# Designing a minibinder for a TetR family regulator

The target was a TetR family transcriptional regulator from Actinomycetes.

Target sequence: MAARRERRLRRGDGGAGDAKDRARPAGRLTFSERLRPIDLAVRDWARRDPAVAERLRRVDNRRMELLRETIGTFCTDPDEIEARSLMAFCMAIGSHFLAAEHPGRTRAEVIETAGSLILDRPPHRLGH

Starting binder: MKKEERLAGRLVELLEEMLEYVLSGIVSEELAERAIEAGKAVAEALQNGEPIPEEAEEEFDRALEEMKREARERERRR

Structure prediction before any mutation:
């Protein structure tokens, strides 16, 4: 389960307090580390196989829909929803490809912090 | 290479089916989990250039077909 963050001034919006914890089960599965070998294999083959690429595009579009739905529970600006969704998607999938090291930290720790930042409510939100 | 091509296509089909059917509640999470575990073994063999484990290939194909069958049956009843 992804860690959640709470902030005194940005706490208030009813349904978005623990957005990651409220994601649909399939959404939690499709972004889980358990899928890493499958994602890597599929994305590698998509580079050479147009049929795989077309199906992957549809999968990624559905993944973006899930992210927009989740982020939309605490964010109302469509441009911000799209940007946060893209950042979260890139982090979830793209981290499989990065070989960079994190001195003094594990990749999981960095991803946890980054996830908290991406799912943090906008500063101007009144906290409904 | 033809087996590998087929299995890569089946792996992306798993991702697609999981999203469409598990999200809608048509296919159980248990069935999706079975397919994921077998699919991981297939994917790892593909990535490593190793022979595909026969048991994993068979389980993956079966679990994915069960997901598709279950989804079709539930859609017909709606």
């Amino acid at each position: 389960m992804a860690a959640r963050r709470e902030r005194r001034l940005r706490r208030g919006d009813g349904g978005a307090g623990d957005a990651k914890d409220r994601a649909r089960p399939a959404g939690r599965l499709t972004f889980s580390e358990r899928l890493r070998p499958i994602d890597l294999a599929v994305r590698d083959w998509a580079r050479r196989d147009p049929a795989v690429a077309e199906r992957l595009r549809r999968v990624d579009n559905r993944r973006m829909e899930l992210l927009r739905e989740t982020i939309g529970t605490f964010c109302t600006d469509p441009d911000e929803i799209e940007a946060r969704s893209l950042m979260a998607f890139c982090m979830a999938i793209g981290s499989h490809f990065l070989a960079a090291e994190h001195p003094g930290r594990t990749r999981a720790e960095v991803i946890e912090t980054a996830g908290s930042l991406i799912l943090d409510r906008p500063p101007h939100r009144l906290g409904h | 290479m033809k087996k590998e091509e087929r299995l890569a296509g089946r792996l992306v089909e798993l991702l697609e089916e999981m999203l469409e059917y598990v999200l809608s509640g048509i296919v159980s999470e248990e069935l999706a989990e079975r397919a994921i575990e077998a699919g991981k073994a297939v994917a790892e063999a593909l990535q490593n250039g190793e022979p595909i484990p026969e048991e994993a290939e068979e389980e993956f194909d079966r679990a994915l077909e069960e997901m598709k069958r279950e989804a079709r049956e539930r859609e017909r009843r709606r």

All structures were predicted, and the binding outcomes were computed from them rather than measured.

## The central hydrophobic patch

Trial 1 changed binder Leu15 to Met, Glu37 to Asp and Lys40 to Ile, and was predicted to leave binding about the same. Met15 traded target Leu35 for Val42 while staying against Ile38 and Val59, and Ile40 kept the lysine's partners. Asp37 gained a salt bridge to target Arg34, but binder Glu13 lost one to target Arg55. The starting design remained the baseline.

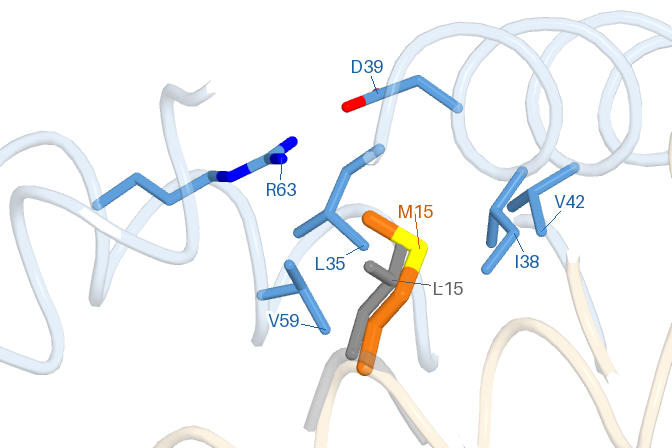
Binder Leu15 to Met near target Leu35, Ile38, Val42 and Val59, with the old side chain gray, the new one orange and target residues blue. Here and below, any dashes link polar atoms that lie close in one sampled model; a bond that most other predictions lack is treated as absent in the text.

In trial 2, binder Leu19 to Phe, Ser24 to Gln and Lys40 to Gln were predicted to improve binding. The larger Phe19 kept target Thr30 and Arg62, left Val59 and reached Arg63 and Leu66. Gln40 exchanged packing for a hydrogen bond to the backbone of target Arg34, while position 24 still lacked a consistent partner. Either the ring or the hydrogen bond may have helped. All three mutations entered the baseline.

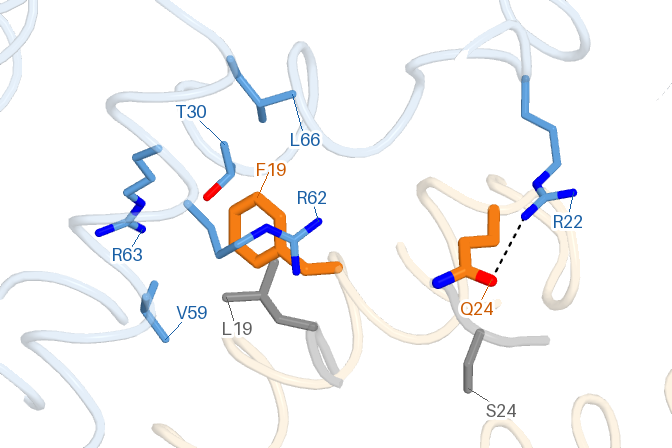
Binder Leu19 to Phe and Ser24 to Gln, with target Thr30, Arg62, Arg63 and Leu66.

Trial 3 combined binder Leu14 to Thr, Leu15 to Ile and Glu30 to Gln, and was predicted to bind worse. Ile15 met the same target residues as leucine, Thr14 lost a marginal contact with target Ile38, and position 30 stayed off the interface. Contacts elsewhere shifted both ways, leaving no clear explanation.

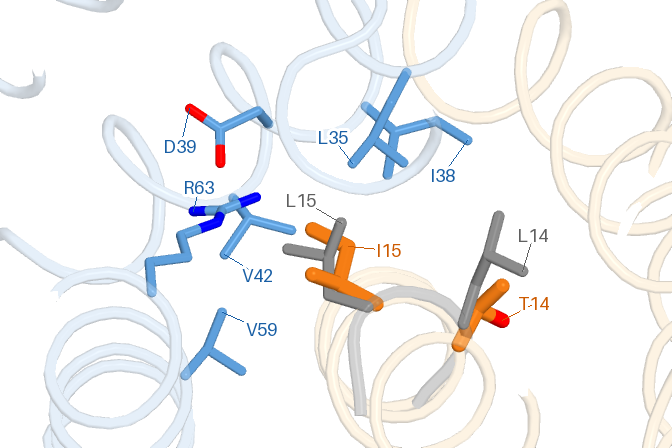
Binder Leu15 to Ile and Leu14 to Thr, with target Leu35, Ile38, Val42 and Val59.

## Along the first helix

Binder Met1 to Tyr, Glu5 to Gln and Glu16 to Ser, in trial 4, were predicted to impair binding severely. Position 1 still only grazed target Trp45, and Gln5 replaced a like-charge approach to target Asp49 with a hydrogen bond, though it left Trp45. The short, neutral Ser16 lost both packing and a salt bridge with target Arg55, a plausible source of the damage.

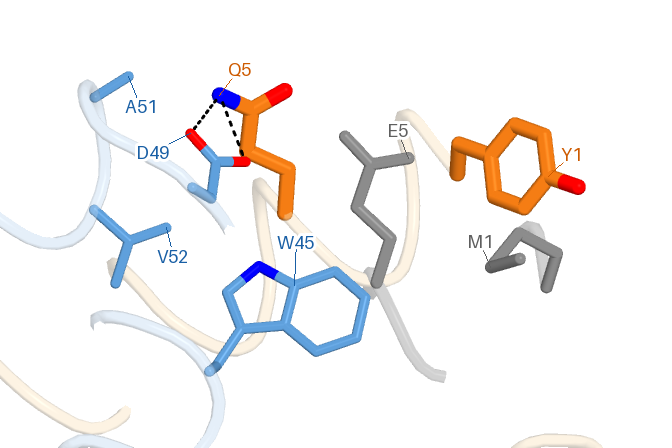
Binder Glu5 to Gln and Met1 to Tyr, with target Trp45 and Asp49.

Trial 5 changed binder Gln24 to Arg and Arg74 to Glu, and was predicted to be damaging. Neither position held a lasting target contact before or after, so direct contacts did not account for the result.

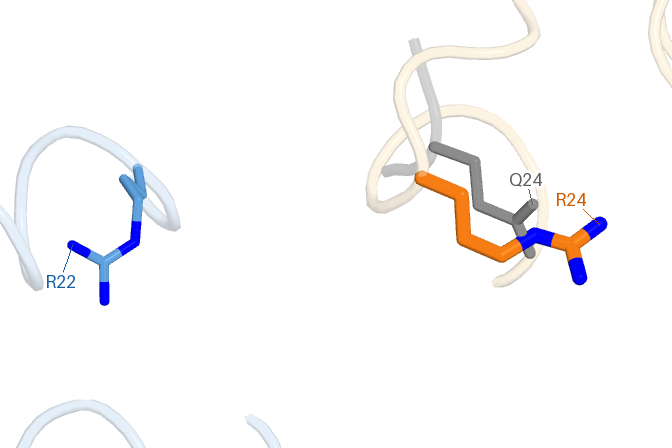
Binder Gln24 to Arg, with target Arg22.

With binder Glu5 to Gln and Leu23 to Asp, trial 6 was predicted to bind better. Gln5 stayed against target Trp45 and removed the negative charge beside target Asp49. Asp23 kept the leucine's contacts with target Arg24 and Ala26 and added a salt bridge to that arginine. Both mutations plausibly improved the charge match, and both joined the baseline. This also suggested that Gln5 had not been the problem in trial 4.

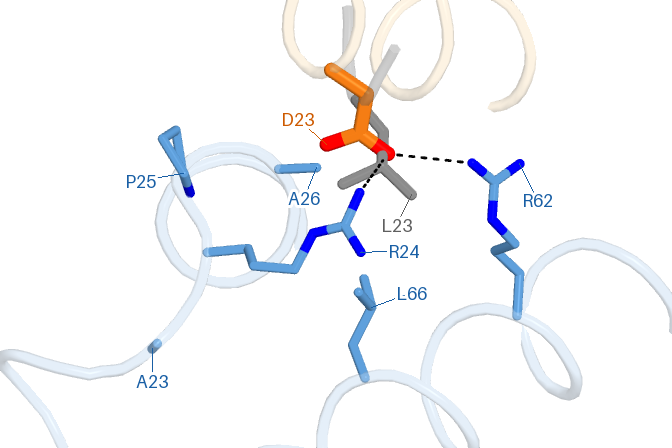
Binder Leu23 to Asp, with target Arg24, Pro25 and Ala26.

## The two-helix face around target Ile38

Trial 7 introduced binder Leu14 to Phe, Val22 to Trp and Ala43 to Phe, and was predicted to bind far worse. The binder could no longer be placed reliably, so its new contacts were unknown. Previously, Ala43 had rested against target Ile38 and the other two had made only glancing contacts. Three aromatic rings may have been too bulky for this face.

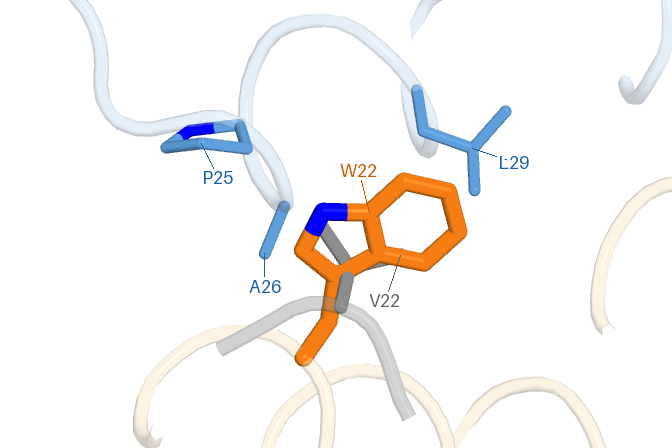
Binder Val22 to Trp, with target Pro25, Ala26 and Leu29.

In trial 8, binder Glu16 to Asp and Ile36 to Val were predicted to impair binding. Each removed one carbon. Asp16 preserved the salt bridge to target Arg55 and also touched Val59, while Val36 kept target Arg34 and Leu35 but lost Ile38. Altered bridge geometry or thinner packing could have been responsible, but the trial did not separate them.

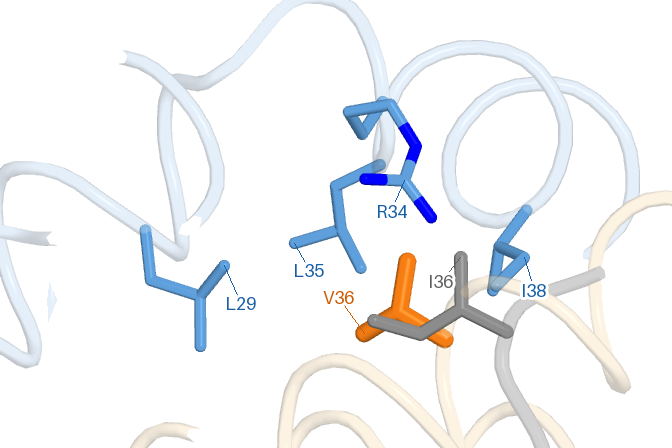
Binder Ile36 to Val, with target Arg34, Leu35 and Ile38.

Trial 9, binder Glu4 to Trp with Phe19 to Met, was predicted to bind worse. Trp4 did not maintain the glutamate's contact with target Trp45. Met19 kept target Thr30, Arg62 and Arg63 but no longer reached Leu66. A new salt bridge from binder Glu20 to target Arg62 apparently did not make up for the lost packing.

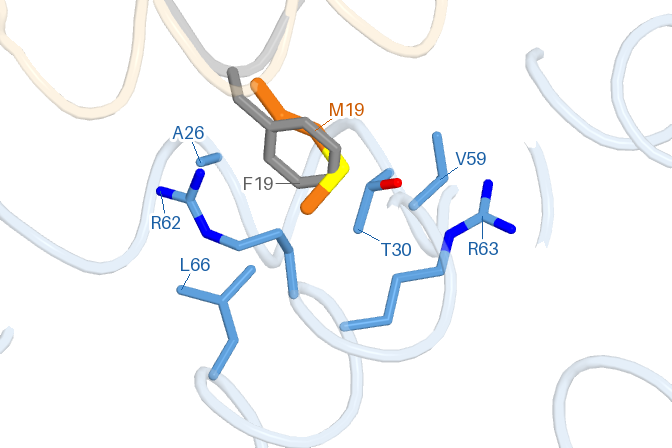
Binder Phe19 to Met, with target Thr30, Arg62, Arg63 and Leu66.

Binder Leu11 to Ile and Leu14 to Ile, in trial 10, were predicted to be highly damaging. Position 11 moved from target Ile38 to Trp45, and position 14 lost its faint contact with target Ile38. Binder Leu15 also let go of target Val42 and Val59. Isoleucine branches closer to the backbone than leucine, which may have changed how the helix sat on the hydrophobic patch.

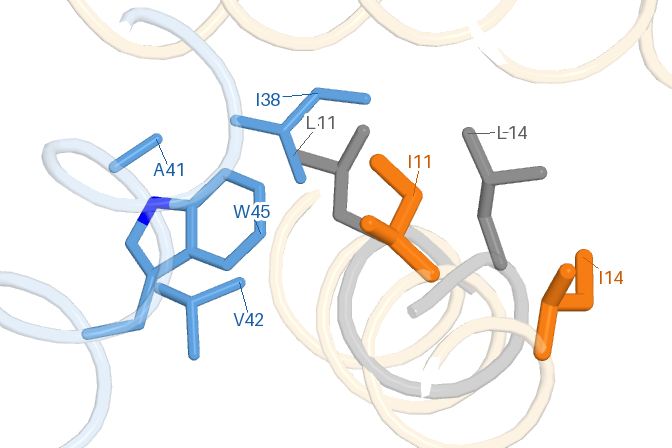
Binder Leu11 to Ile and Leu14 to Ile, with target Ile38, Val42 and Trp45.

Trial 11 changed binder Leu11 to Met, Val22 to His and Asp23 to Asn, and was predicted to impair binding greatly. Met11 kept target Ile38 and added Ala41, and His22 settled against target Leu29. Neutral Asn23, however, lost the salt bridge to target Arg24 and most of the aspartate's packing. That loss may have contributed, although the other mutations could not be excluded.

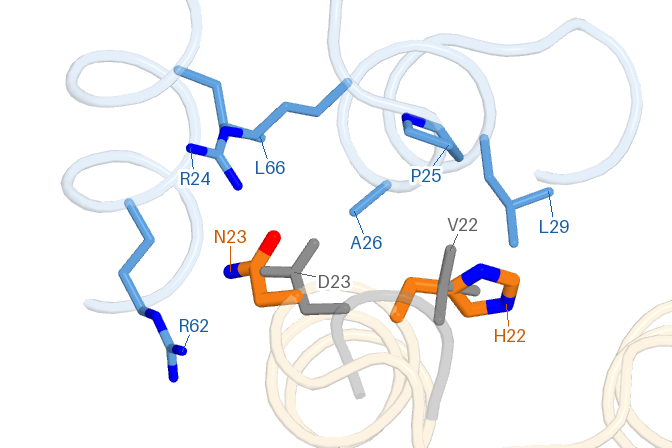
Binder Val22 to His and Asp23 to Asn, with target Arg24, Ala26 and Leu29.

In trial 12, binder Val12 to Ile, Leu14 to Lys and Gln47 to Pro were predicted to be damaging. Ile12 swapped target Arg55 for Val59, Lys14 had no stable partner, and Pro47 still met target Ala41. Binder Glu13 gained salt bridges as Glu16 lost one, and binder Leu15 again lost target Val42 and Val59. The larger Ile12 may have displaced its neighbour, and proline may have strained the second helix.

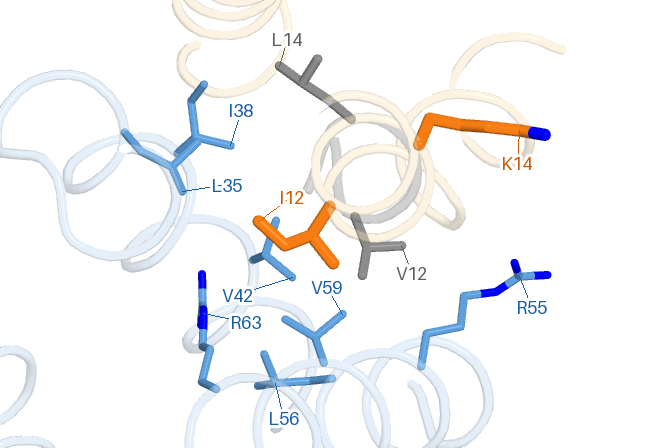
Binder Val12 to Ile and Leu14 to Lys, with target Ile38, Val42, Arg55 and Val59.

Trial 13 paired binder Ile36 to Tyr with Gly39 to Asp and was predicted to bind much worse. No dependable model of the complex emerged. In the baseline, Ile36 lay against target Arg34, Leu35 and Ile38, with Gly39 just brushing the last of these. A large ring or a partly buried carboxylate would plausibly fit poorly there.

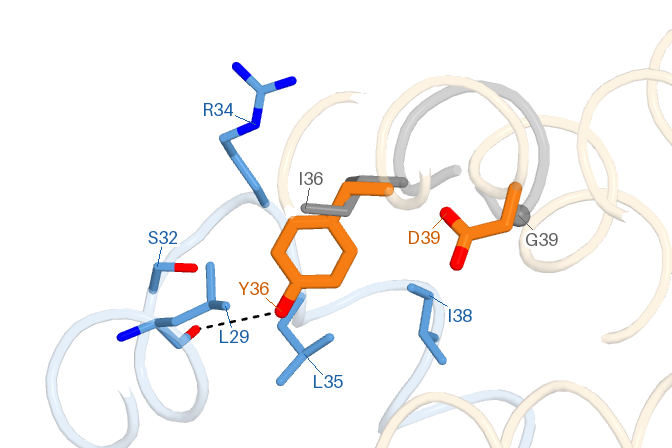
Binder Ile36 to Tyr and Gly39 to Asp, with target Arg34, Leu35 and Ile38.

## The flanks of the hydrophobic patch

Trial 14 brought binder Gly9 to Arg, Val22 to Ile and Ile36 to Val, and was predicted to be advantageous. Where glycine had offered almost no contact, Arg9 formed a salt bridge to target Asp49, which also gained a hydrogen bond from binder Gln5. Ile22 sat more fully against target Pro25 and Ala26. Val36 again lost target Ile38, and binder Asp23 lost its salt bridge. Given trial 8, Arg9 and Ile22 seemed the likelier contributors, though neither was tested alone. All three passed into the baseline.

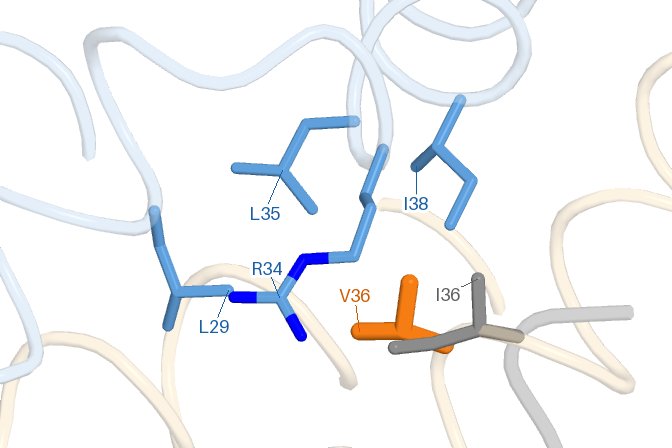
Binder Ile36 to Val, with target Leu29, Arg34, Leu35 and Ile38.

Binder Glu4 to Asp, Met18 to Ile and Glu29 to Val, in trial 15, were predicted to be tolerated. Asp4 still touched target Trp45. Ile18 gave up most of the methionine's packing with target Leu29 and Leu35, and Val29 kept target Pro25 without the salt bridge to Arg28. Those interactions appeared dispensable in this combination, and the baseline was unchanged.

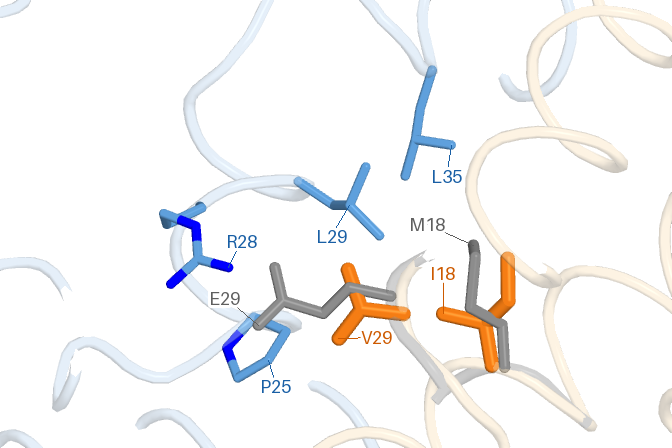
Binder Glu29 to Val and Met18 to Ile, with target Pro25, Arg28, Leu29 and Leu35.

Trial 16 changed binder Val12 to Ala, Gln47 to Leu and Ala56 to Val, and was predicted to bind about as well as the baseline. Ala12 kept target Val42 and Arg55 but lost Val52 and Leu56. Leu47 extended from target Ala41 to Pro37 and Leu40, and binder position 56 stayed outside the interface. The packing changes may have cancelled, and none was carried forward.

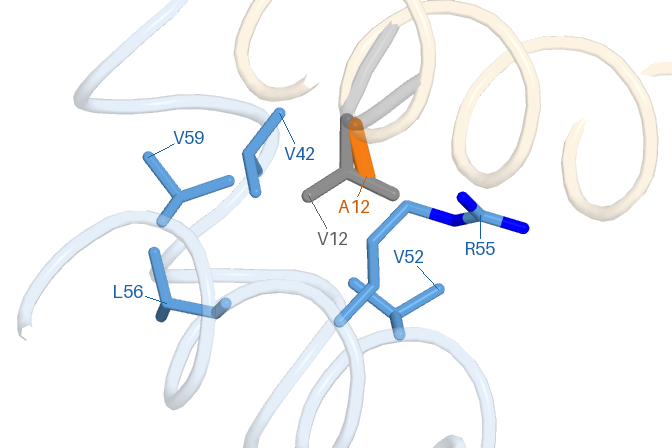
Binder Val12 to Ala, with target Val42, Val52, Arg55 and Leu56.

## The target's arginines and Trp45

In trial 17, binder Leu11 to Glu, Glu13 to Leu and Glu20 to Gly were predicted to impair binding. Glu11 remained against target Ile38, placing a charge on a nonpolar surface, and Leu13 still touched target Arg55. Gly20 lost both a salt bridge and a backbone hydrogen bond to target Arg62. The misplaced charge, the lost bonds and glycine's weak helix preference were all possible costs.

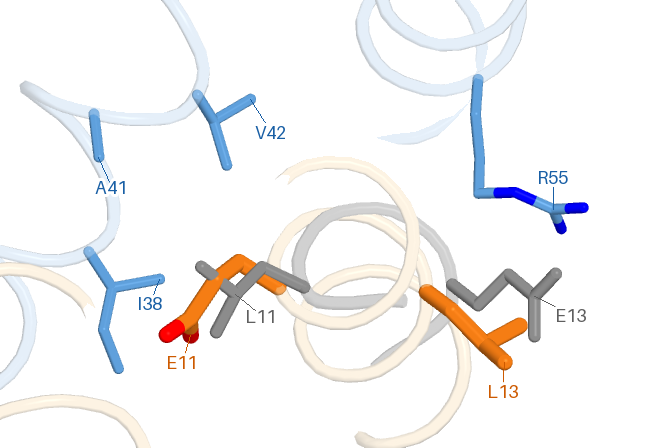
Binder Leu11 to Glu and Glu13 to Leu, with target Ile38 and Arg55.

Trial 18, with binder Ala8 to Phe, Phe19 to Tyr and Gln47 to Ile, was predicted to bind far worse. Phe8 added target Ala41 to its contact with Trp45, Tyr19 formed hydrogen bonds to target Thr30 and Arg63, and Ile47 reached target Pro37 and Leu40. Yet Tyr19 left target Leu29 and Leu35, while binder Glu4 and Gln5 lost target Trp45 and Asp49, respectively. Crowding by Phe8 or a repositioned ring at 19 may have outweighed the additions.

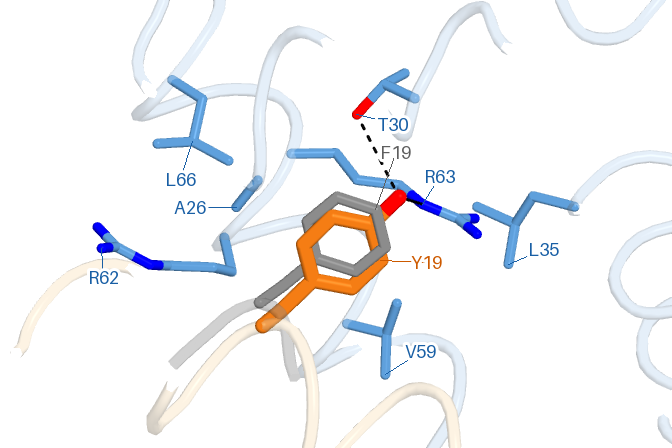
Binder Phe19 to Tyr, with target Thr30, Leu35, Arg62, Arg63 and Leu66.

Binder Gln5 to Ile and Glu13 to Asp, in trial 19, were predicted to be severely damaging. Ile5 stayed on target Trp45, but its nonpolar side chain could not hydrogen-bond to Asp49. Asp13 replaced packing against target Arg55 with a salt bridge, while binder Val12, Glu16 and Met18 each lost some packing. The helix may have shifted, though neither mutation could be singled out.

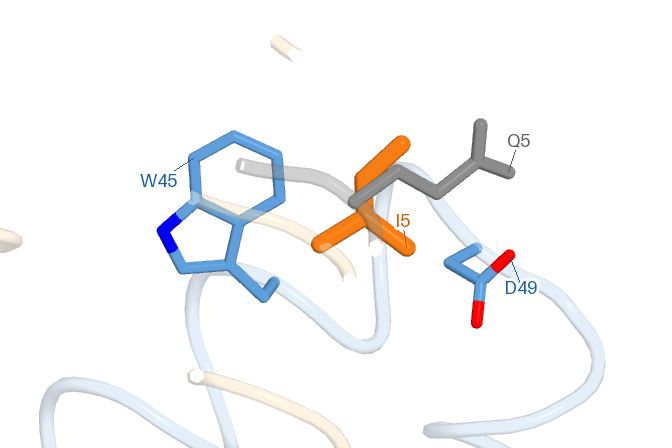
Binder Gln5 to Ile, with target Trp45 and Asp49.

## The whole interface

The best design came from trial 14 and was predicted to bind far better than the start, with a confidently modelled interface. It carried Glu5 to Gln, Gly9 to Arg, Leu19 to Phe, Val22 to Ile, Leu23 to Asp, Ser24 to Gln, Ile36 to Val and Lys40 to Gln.

Final binder: MKKEQRLARRLVELLEEMFEYIDQGIVSEELAERAVEAGQAVAEALQNGEPIPEEAEEEFDRALEEMKREARERERRR

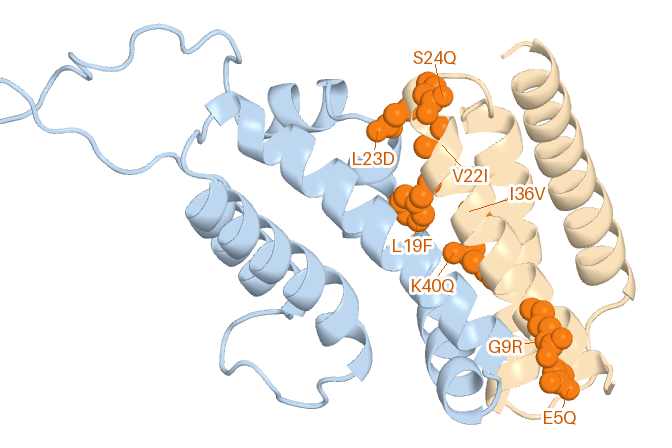
The final complex, with the target pale blue, the binder pale orange and side chains that differ from the start as orange spheres.

Because mutations always came in groups, the preferences of single positions remained inferences. The predictions favored a nonpolar stripe on the binder's first helix, with Leu11, Val12 and Leu15 covering the patch around target Ile38, Val42 and Val59. Further along, they favored binder Phe19 reaching target Arg63 and Leu66, and binder Ile22 against target Pro25 and Ala26. On the second helix, compact Val36 and Ala43 supplied packing, and Gln40 bonded to the target's backbone.

Around this core, the predictions favored complementary polar groups: a neutral hydrogen-bond donor at binder position 5 and a positive charge at 9, both facing target Asp49, and acids at 16, 20 and 23 facing the target's arginines. They disfavored combinations that removed those acids, replaced Leu11 or Leu14, pulled Leu15 off its patch, or put aromatic bulk at binder positions 8, 22, 36 or 43.